Side-chain requirements of a minibinder for a Flaviflexus thioredoxin family protein

The starting design is a 90-residue helical minibinder that sits against its target, a thioredoxin family protein from Flaviflexus, mainly by way of its third helix. All structures and binding outcomes described here are computed predictions, with no experimental measurement behind them.

Target sequence: MSCEALFFTAPWCDPCRQAAPIFSEVMREANLPSTIVDVDLTPDLADRFGVERLPTLVIVSDGVLRGSLTGSRPKAEVRSFVDSALGEVDPPVLPTVAD

Starting design: SNESIGERMLRFRRRFLELLAELERYDPELAARYEDDVAESREKAELFEAKGGRLDPDEERIVRRMAFKLGVMIDNIRARLAEAKAAEAQ

On the binder's helix 3, R65 lies against target D40 and P43, forming a salt bridge with D40 and a hydrogen bond to its backbone. F68 rests among target W12, V39, E52 and L54. K69, V72 and M73 also meet target W12, with V72 extending to target R53 and L54. D75 pairs with target R53, and N76 touches target P15. From helix 2, L30 and R33 reach target D14, the arginine forming a salt bridge while lying near the like charge of target R17.

Every mutation is in the binder, and each mutant is compared with the baseline, the best design up to that point.

1. The predicted effect of K69A on binding is favorable. Alanine keeps the lysine's contact with target W12, but the binder shifts. R8 gains contact and a salt bridge with target E52, which binder E3 also approaches, while R33 loses its bridge to target D14 and V72 leaves target R53 and L54. The shorter side chain may let the helix settle differently against the tryptophan. This mutant becomes the baseline.

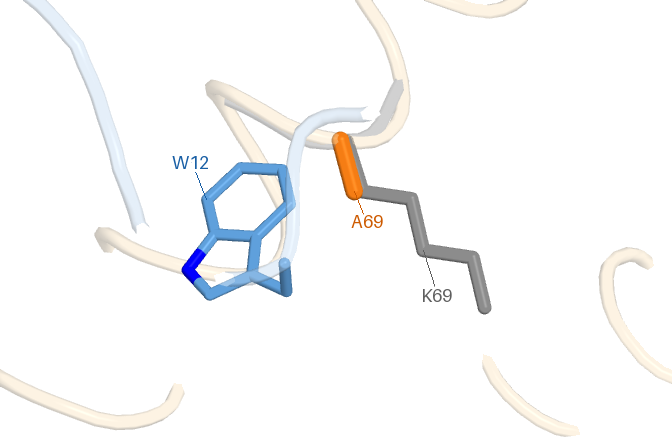
K69A beside target W12, with the old binder laid onto the new pose, the old side chain in gray, the new one in orange and the target residue in blue. Dashes in these pictures mark polar contacts in a single prediction; the description keeps to bonds found in a majority of the models.

2. F48Y makes predicted binding essentially no different. Neither ring maintains contact with the target from this helix 2 position, so the added hydroxyl presumably has no partner there. The baseline keeps F48.

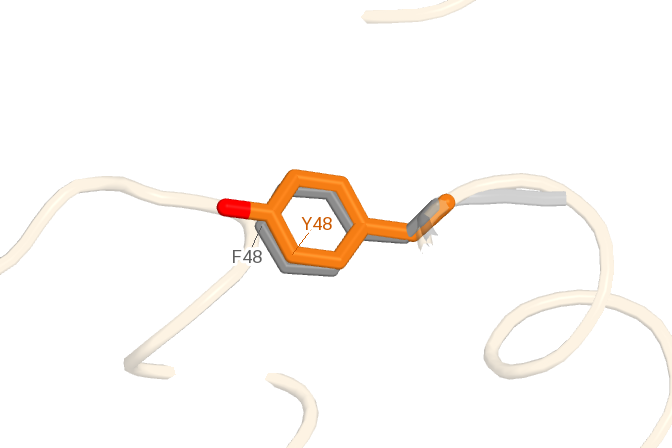
F48Y, with no target residue near enough to be drawn.

3. The R65Y substitution greatly reduces predicted affinity. In the baseline, R65 lies against target W12 and pairs with target D40, whereas the mutant cannot be placed reliably. Tyrosine offers a ring but no positive charge, which suggests that the salt bridge matters. R65 stays.

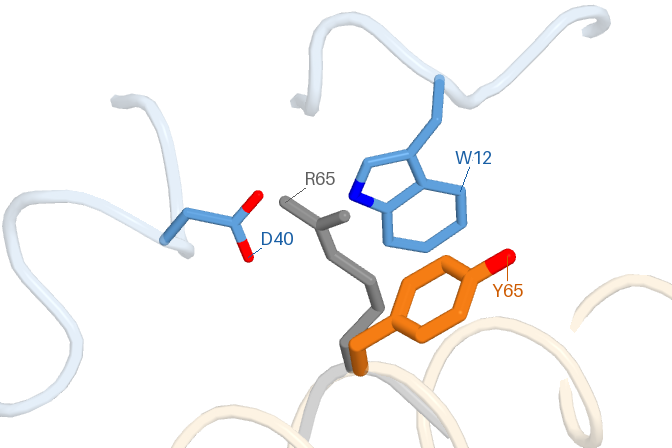
R65Y laid onto the earlier design's pose, with target W12 and D40.

4. The computed effect of R8M on binding is strongly unfavorable. R8 reaches from helix 1 to lie along target E52 and pair with its carboxylate. With methionine, no dependable binding arrangement emerges, so a long but uncharged side chain appears insufficient. The mutation is dropped.

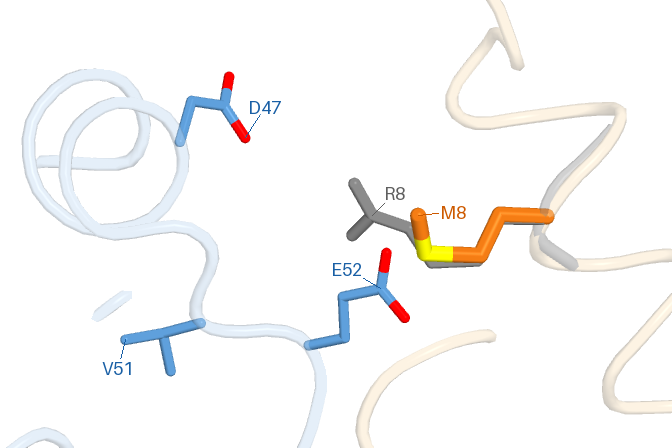
R8M laid onto the earlier design's pose, with target D47, V51 and E52.

5. I74K makes predicted binding much weaker. I74 only grazes target R53, yet the mutant's position on the target becomes uncertain. Lysine may repel that arginine or disturb the packing of the binder's own helices, and the contacts do not distinguish these explanations. I74 is retained.

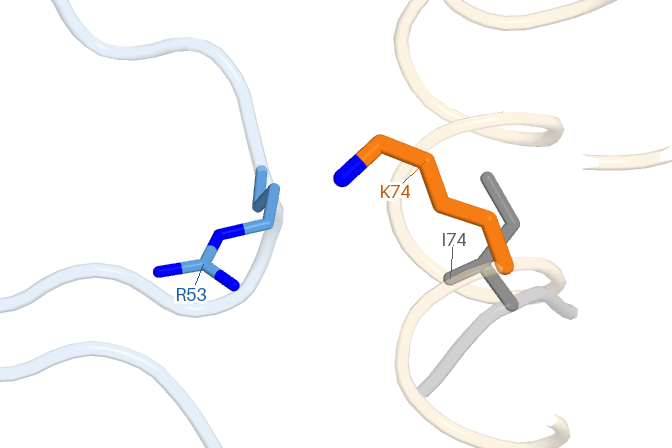
I74K beside target R53.

6. The G71A substitution reduces modelled affinity. Glycine makes only glancing contact with target R53. Alanine rests against it, while binder F12 loses its own contact with that arginine. Space seems limited here, so that even a methyl group may displace a more useful interaction. The baseline keeps glycine.

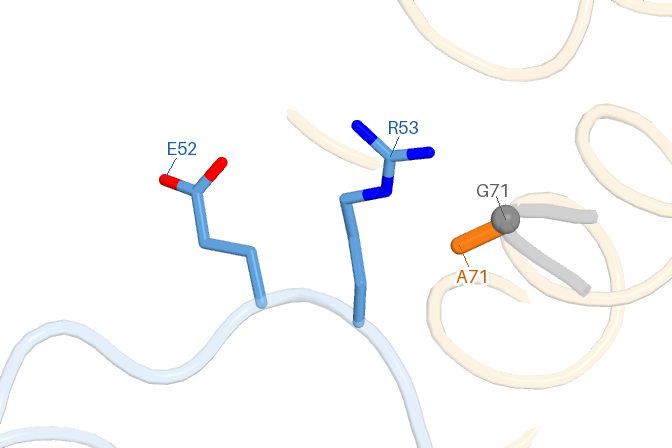
G71A with target E52 and R53.

7. For R8Q, the predicted effect on binding is strongly unfavorable. Glutamine can donate hydrogen bonds but cannot reproduce the arginine's salt bridge with target E52, and the mutant has no well-defined placement. Together with R8M, this points to a need for positive charge, and R8 remains.

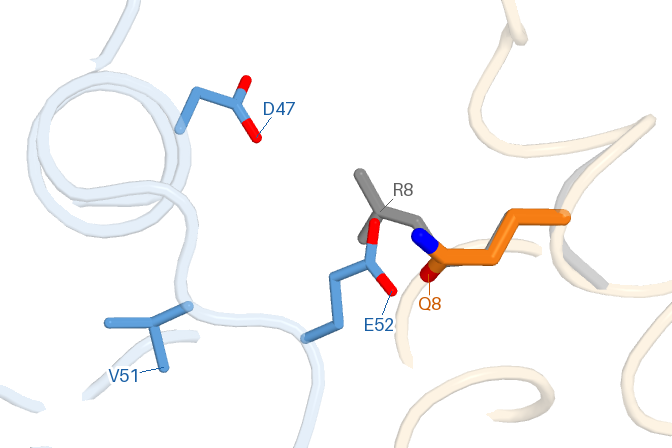
R8Q laid onto the earlier design's pose, with target D47, V51 and E52.

8. E3R leaves predicted binding about the same. E3, in a binder loop, lies near the like charge of target E52. Arginine removes that pairing but finds no lasting partner, while binder F12 gains contact with target E52. Any repulsion from this loop is probably minor, and the mutation is not carried forward.

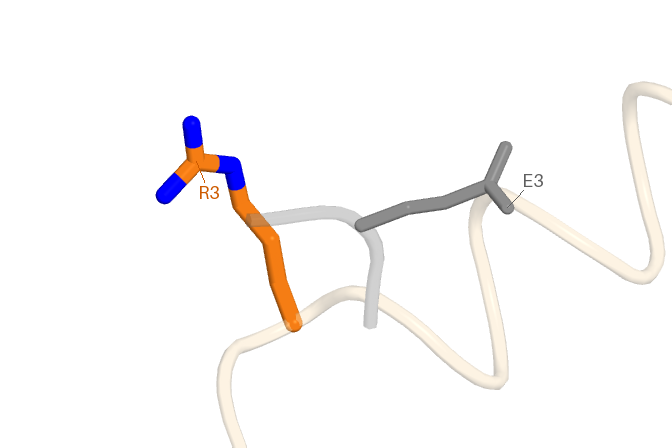
E3R with the old binder laid onto the new pose and no target residue near enough to be drawn.

9. The R78F substitution enhances predicted affinity. R78, on helix 3, holds a positive charge close to target R53. Phenylalanine makes no persistent target contact, so relief of repulsion is a plausible explanation. Binder F12 also gains contact with target E52, although the same gain brings no evident benefit in E3R. The baseline now carries K69A and R78F.

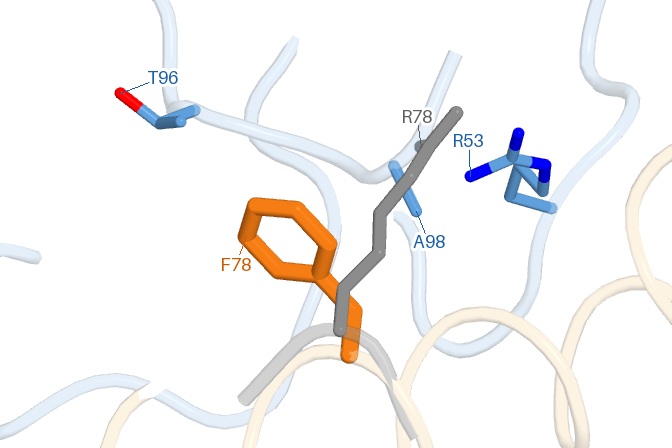
R78F with target R53, T96 and A98.

10. The modelled effect of R15L on binding is unfavorable. Neither side chain consistently reaches the target from this helix 1 position, and the change elsewhere is a new contact between binder F68 and target R53. The contacts do not explain the loss. R15 is kept.

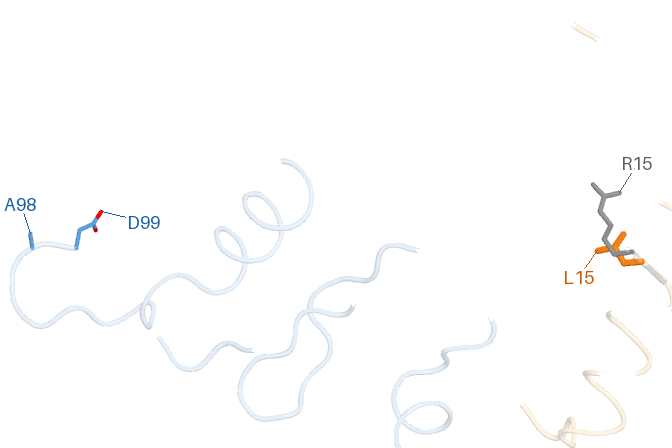
R15L with target A98 and D99.

11. R11D makes computed binding much weaker. In the baseline, R11 on helix 1 forms a salt bridge with target E52, whereas aspartate holds no stable contact. The reversal removes an attraction and probably makes this face of the helix less hospitable to the target's glutamate. The baseline is unchanged.

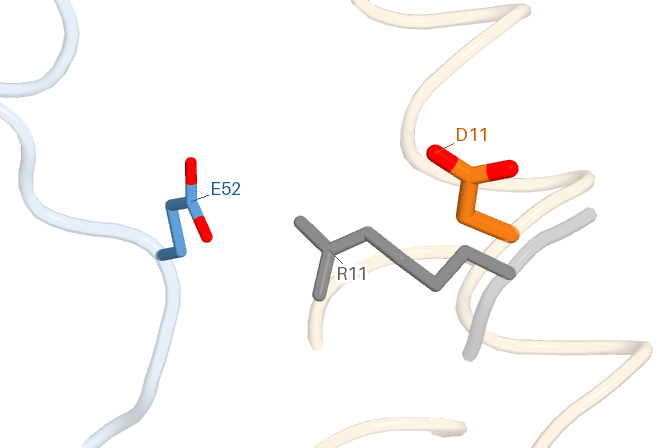
R11D beside target E52.

12. The V72G substitution sharply reduces predicted affinity. In the current baseline, valine sits against target P15 and L54. Glycine gives up these contacts, and binder A69 also parts from target W12. The likely cost is lost hydrophobic packing, perhaps compounded by glycine's tendency to loosen a helix. V72 stays.

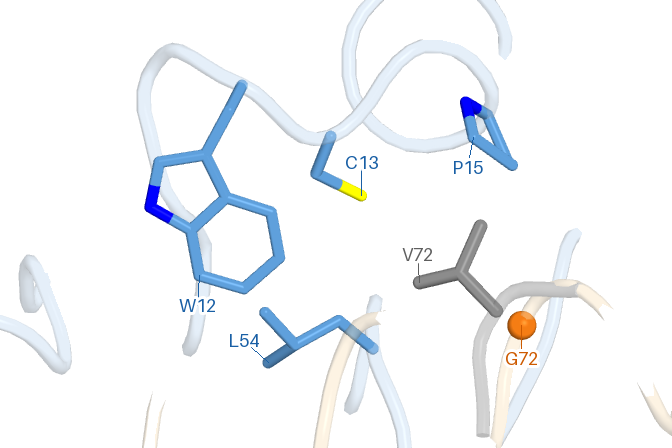
V72G with target W12, C13, P15 and L54.

13. The expected effect of F68H on binding is strongly unfavorable. F68 nestles among target W12, V39, V51, E52 and L54, but the histidine mutant yields no trustworthy complex. A smaller, more polar ring seems poorly suited to this largely hydrophobic patch, and the mutation is set aside.

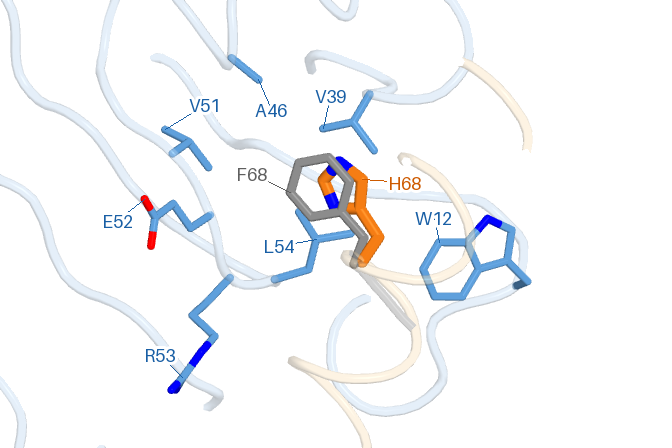
F68H laid onto the earlier design's pose, with target W12, V39, A46, V51, E52, R53 and L54.

14. R65W makes predicted binding far weaker. Arginine both touches target W12 and pairs with target D40, while tryptophan leaves the binding mode unresolved. As with tyrosine, aromatic surface apparently cannot stand in for a flexible, charged side chain. R65 is retained.

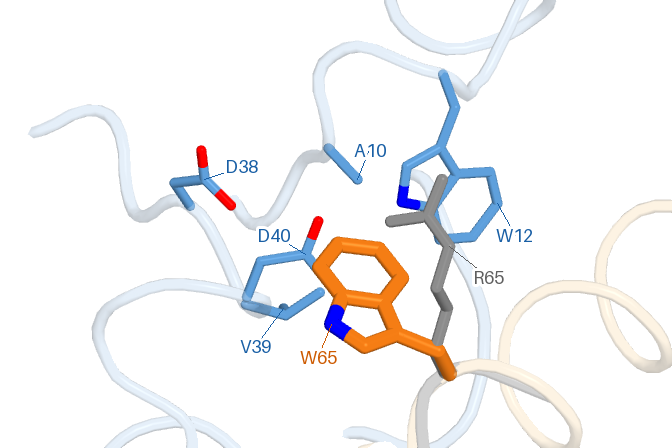
R65W laid onto the earlier design's pose, with target A10, W12, D38, V39 and D40.

15. The R65Y substitution, now made in the baseline containing R78F, again greatly reduces predicted affinity. Without the arginine that engages target W12 and D40, the binder once more lacks a reliable placement. The preference holds in both backgrounds, and the baseline stands.

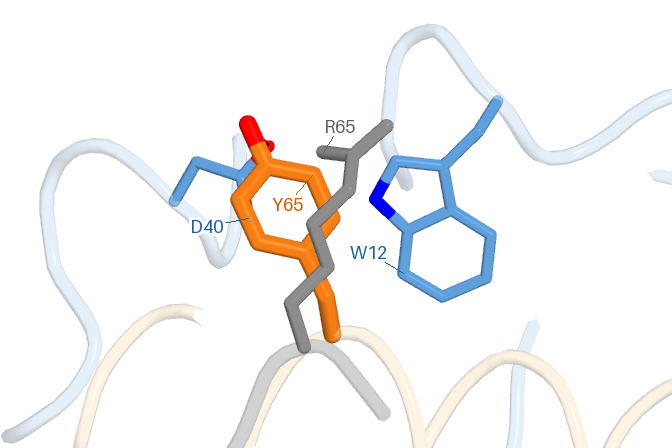
R65Y with target W12 and D40.

16. The predicted effect of V72W on binding is roughly null. Tryptophan keeps valine's contacts with target P15 and L54, adds target W12 and C13, and hydrogen-bonds to the L54 backbone. Elsewhere, binder R8 gains a salt bridge with target D47, R61 meets target D40 and F68 meets target R53. However, binder F12, F68 and A69 lose target R53, V51 and W12, respectively. Gains and losses may cancel, and valine remains in the baseline.

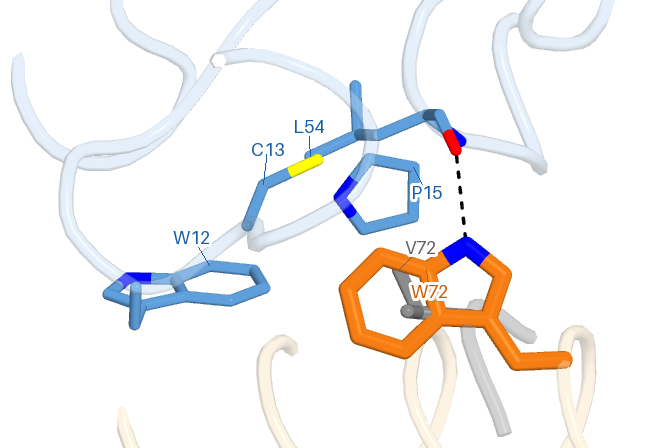
V72W with target W12, C13, P15 and L54.

17. F68T makes modelled binding much weaker. Threonine replaces the ring that spans target W12, V39, V51, E52 and L54, and no convincing bound arrangement results. Short and polar, it probably cannot cover the patch. With F68H, this suggests a need for a large hydrophobic side chain, and F68 stays.

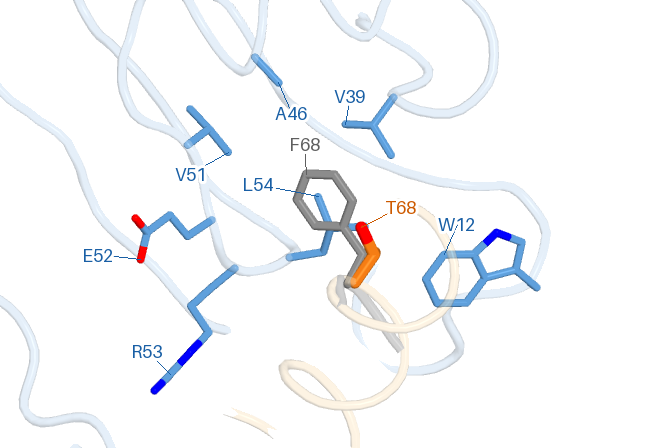
F68T laid onto the earlier design's pose, with target W12, V39, A46, V51, E52, R53 and L54.

18. The G71E substitution severely reduces computed affinity. Glycine just brushes target R53, and although glutamate could in principle pair with that arginine, the mutant cannot be positioned with confidence. Crowding would account for both this result and G71A, and repulsion from nearby target E52 may add to it. G71 is kept.

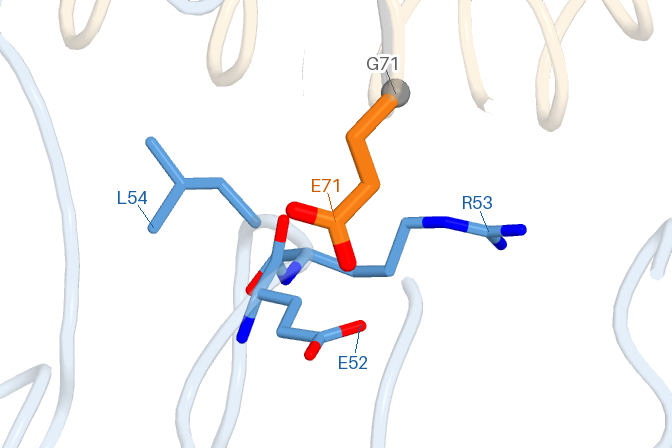
G71E laid onto the earlier design's pose, with target E52, R53 and L54.

19. The predicted effect of N76A on binding is favorable. Asparagine has only marginal contact with target P15 and alanine has none that persists, so the contacts do not account for the gain. Alanine may stabilize helix 3 or spare a polar amide from partial burial. The mutation joins the baseline.

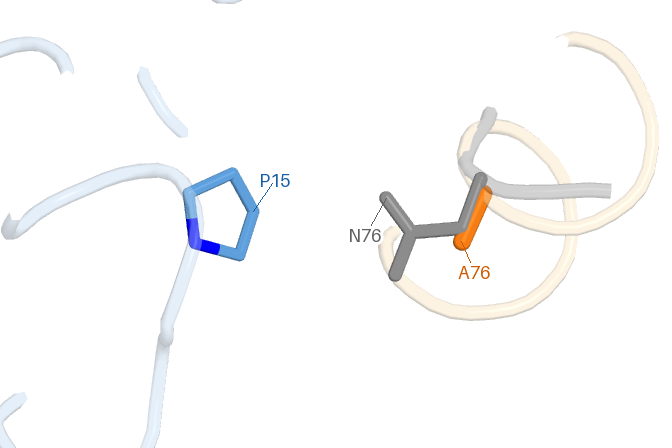
N76A beside target P15.

The best design overall combines K69A, R78F and N76A. It is predicted to bind far better than the starting design, and its interface is modelled with confidence.

Final design: SNESIGERMLRFRRRFLELLAELERYDPELAARYEDDVAESREKAELFEAKGGRLDPDEERIVRRMAFALGVMIDAIFARLAEAKAAEAQ

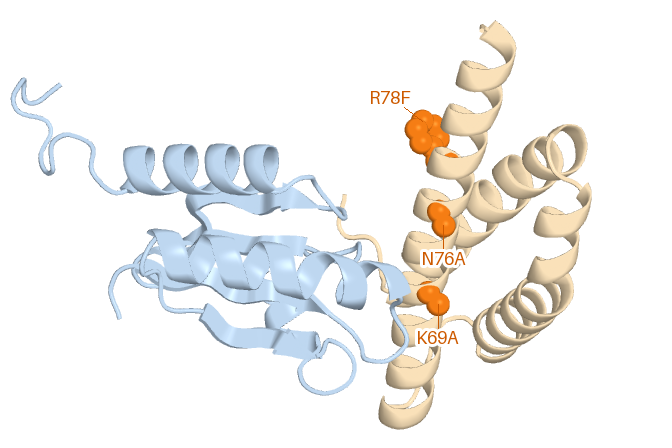
The whole final complex, with the target in pale blue, the binder in pale orange and the side chains that differ from the start as orange spheres.

The predictions favor a binder that covers the target's hydrophobic surface around W12, P15, V39, V51 and L54 with helix 3. Binder position 68 does best with phenylalanine, and smaller, more polar replacements fare badly. Position 72 appears to need hydrophobic bulk, with valine and tryptophan about equal and glycine much worse. Complementary charges surround this center: binder R8 and R11 pair with target E52, and R65 with target D40, and every replacement tried for these arginines is strongly disfavored. In the final model, binder R64 also pairs with target D47, D75 pairs with target R53, and F12 lies against target E52 and R53, although no mutant tests these positions.

Around these contacts, the predictions favor small side chains, with alanine at binder positions 69 and 76 and glycine at 71. They also favor keeping R15, for reasons the contacts leave open. The changes to avoid are enlarging position 71, placing positive charge near target R53 from position 74 or 78, removing the arginines that face target D40 and E52, and stripping hydrophobic surface from positions 68 and 72.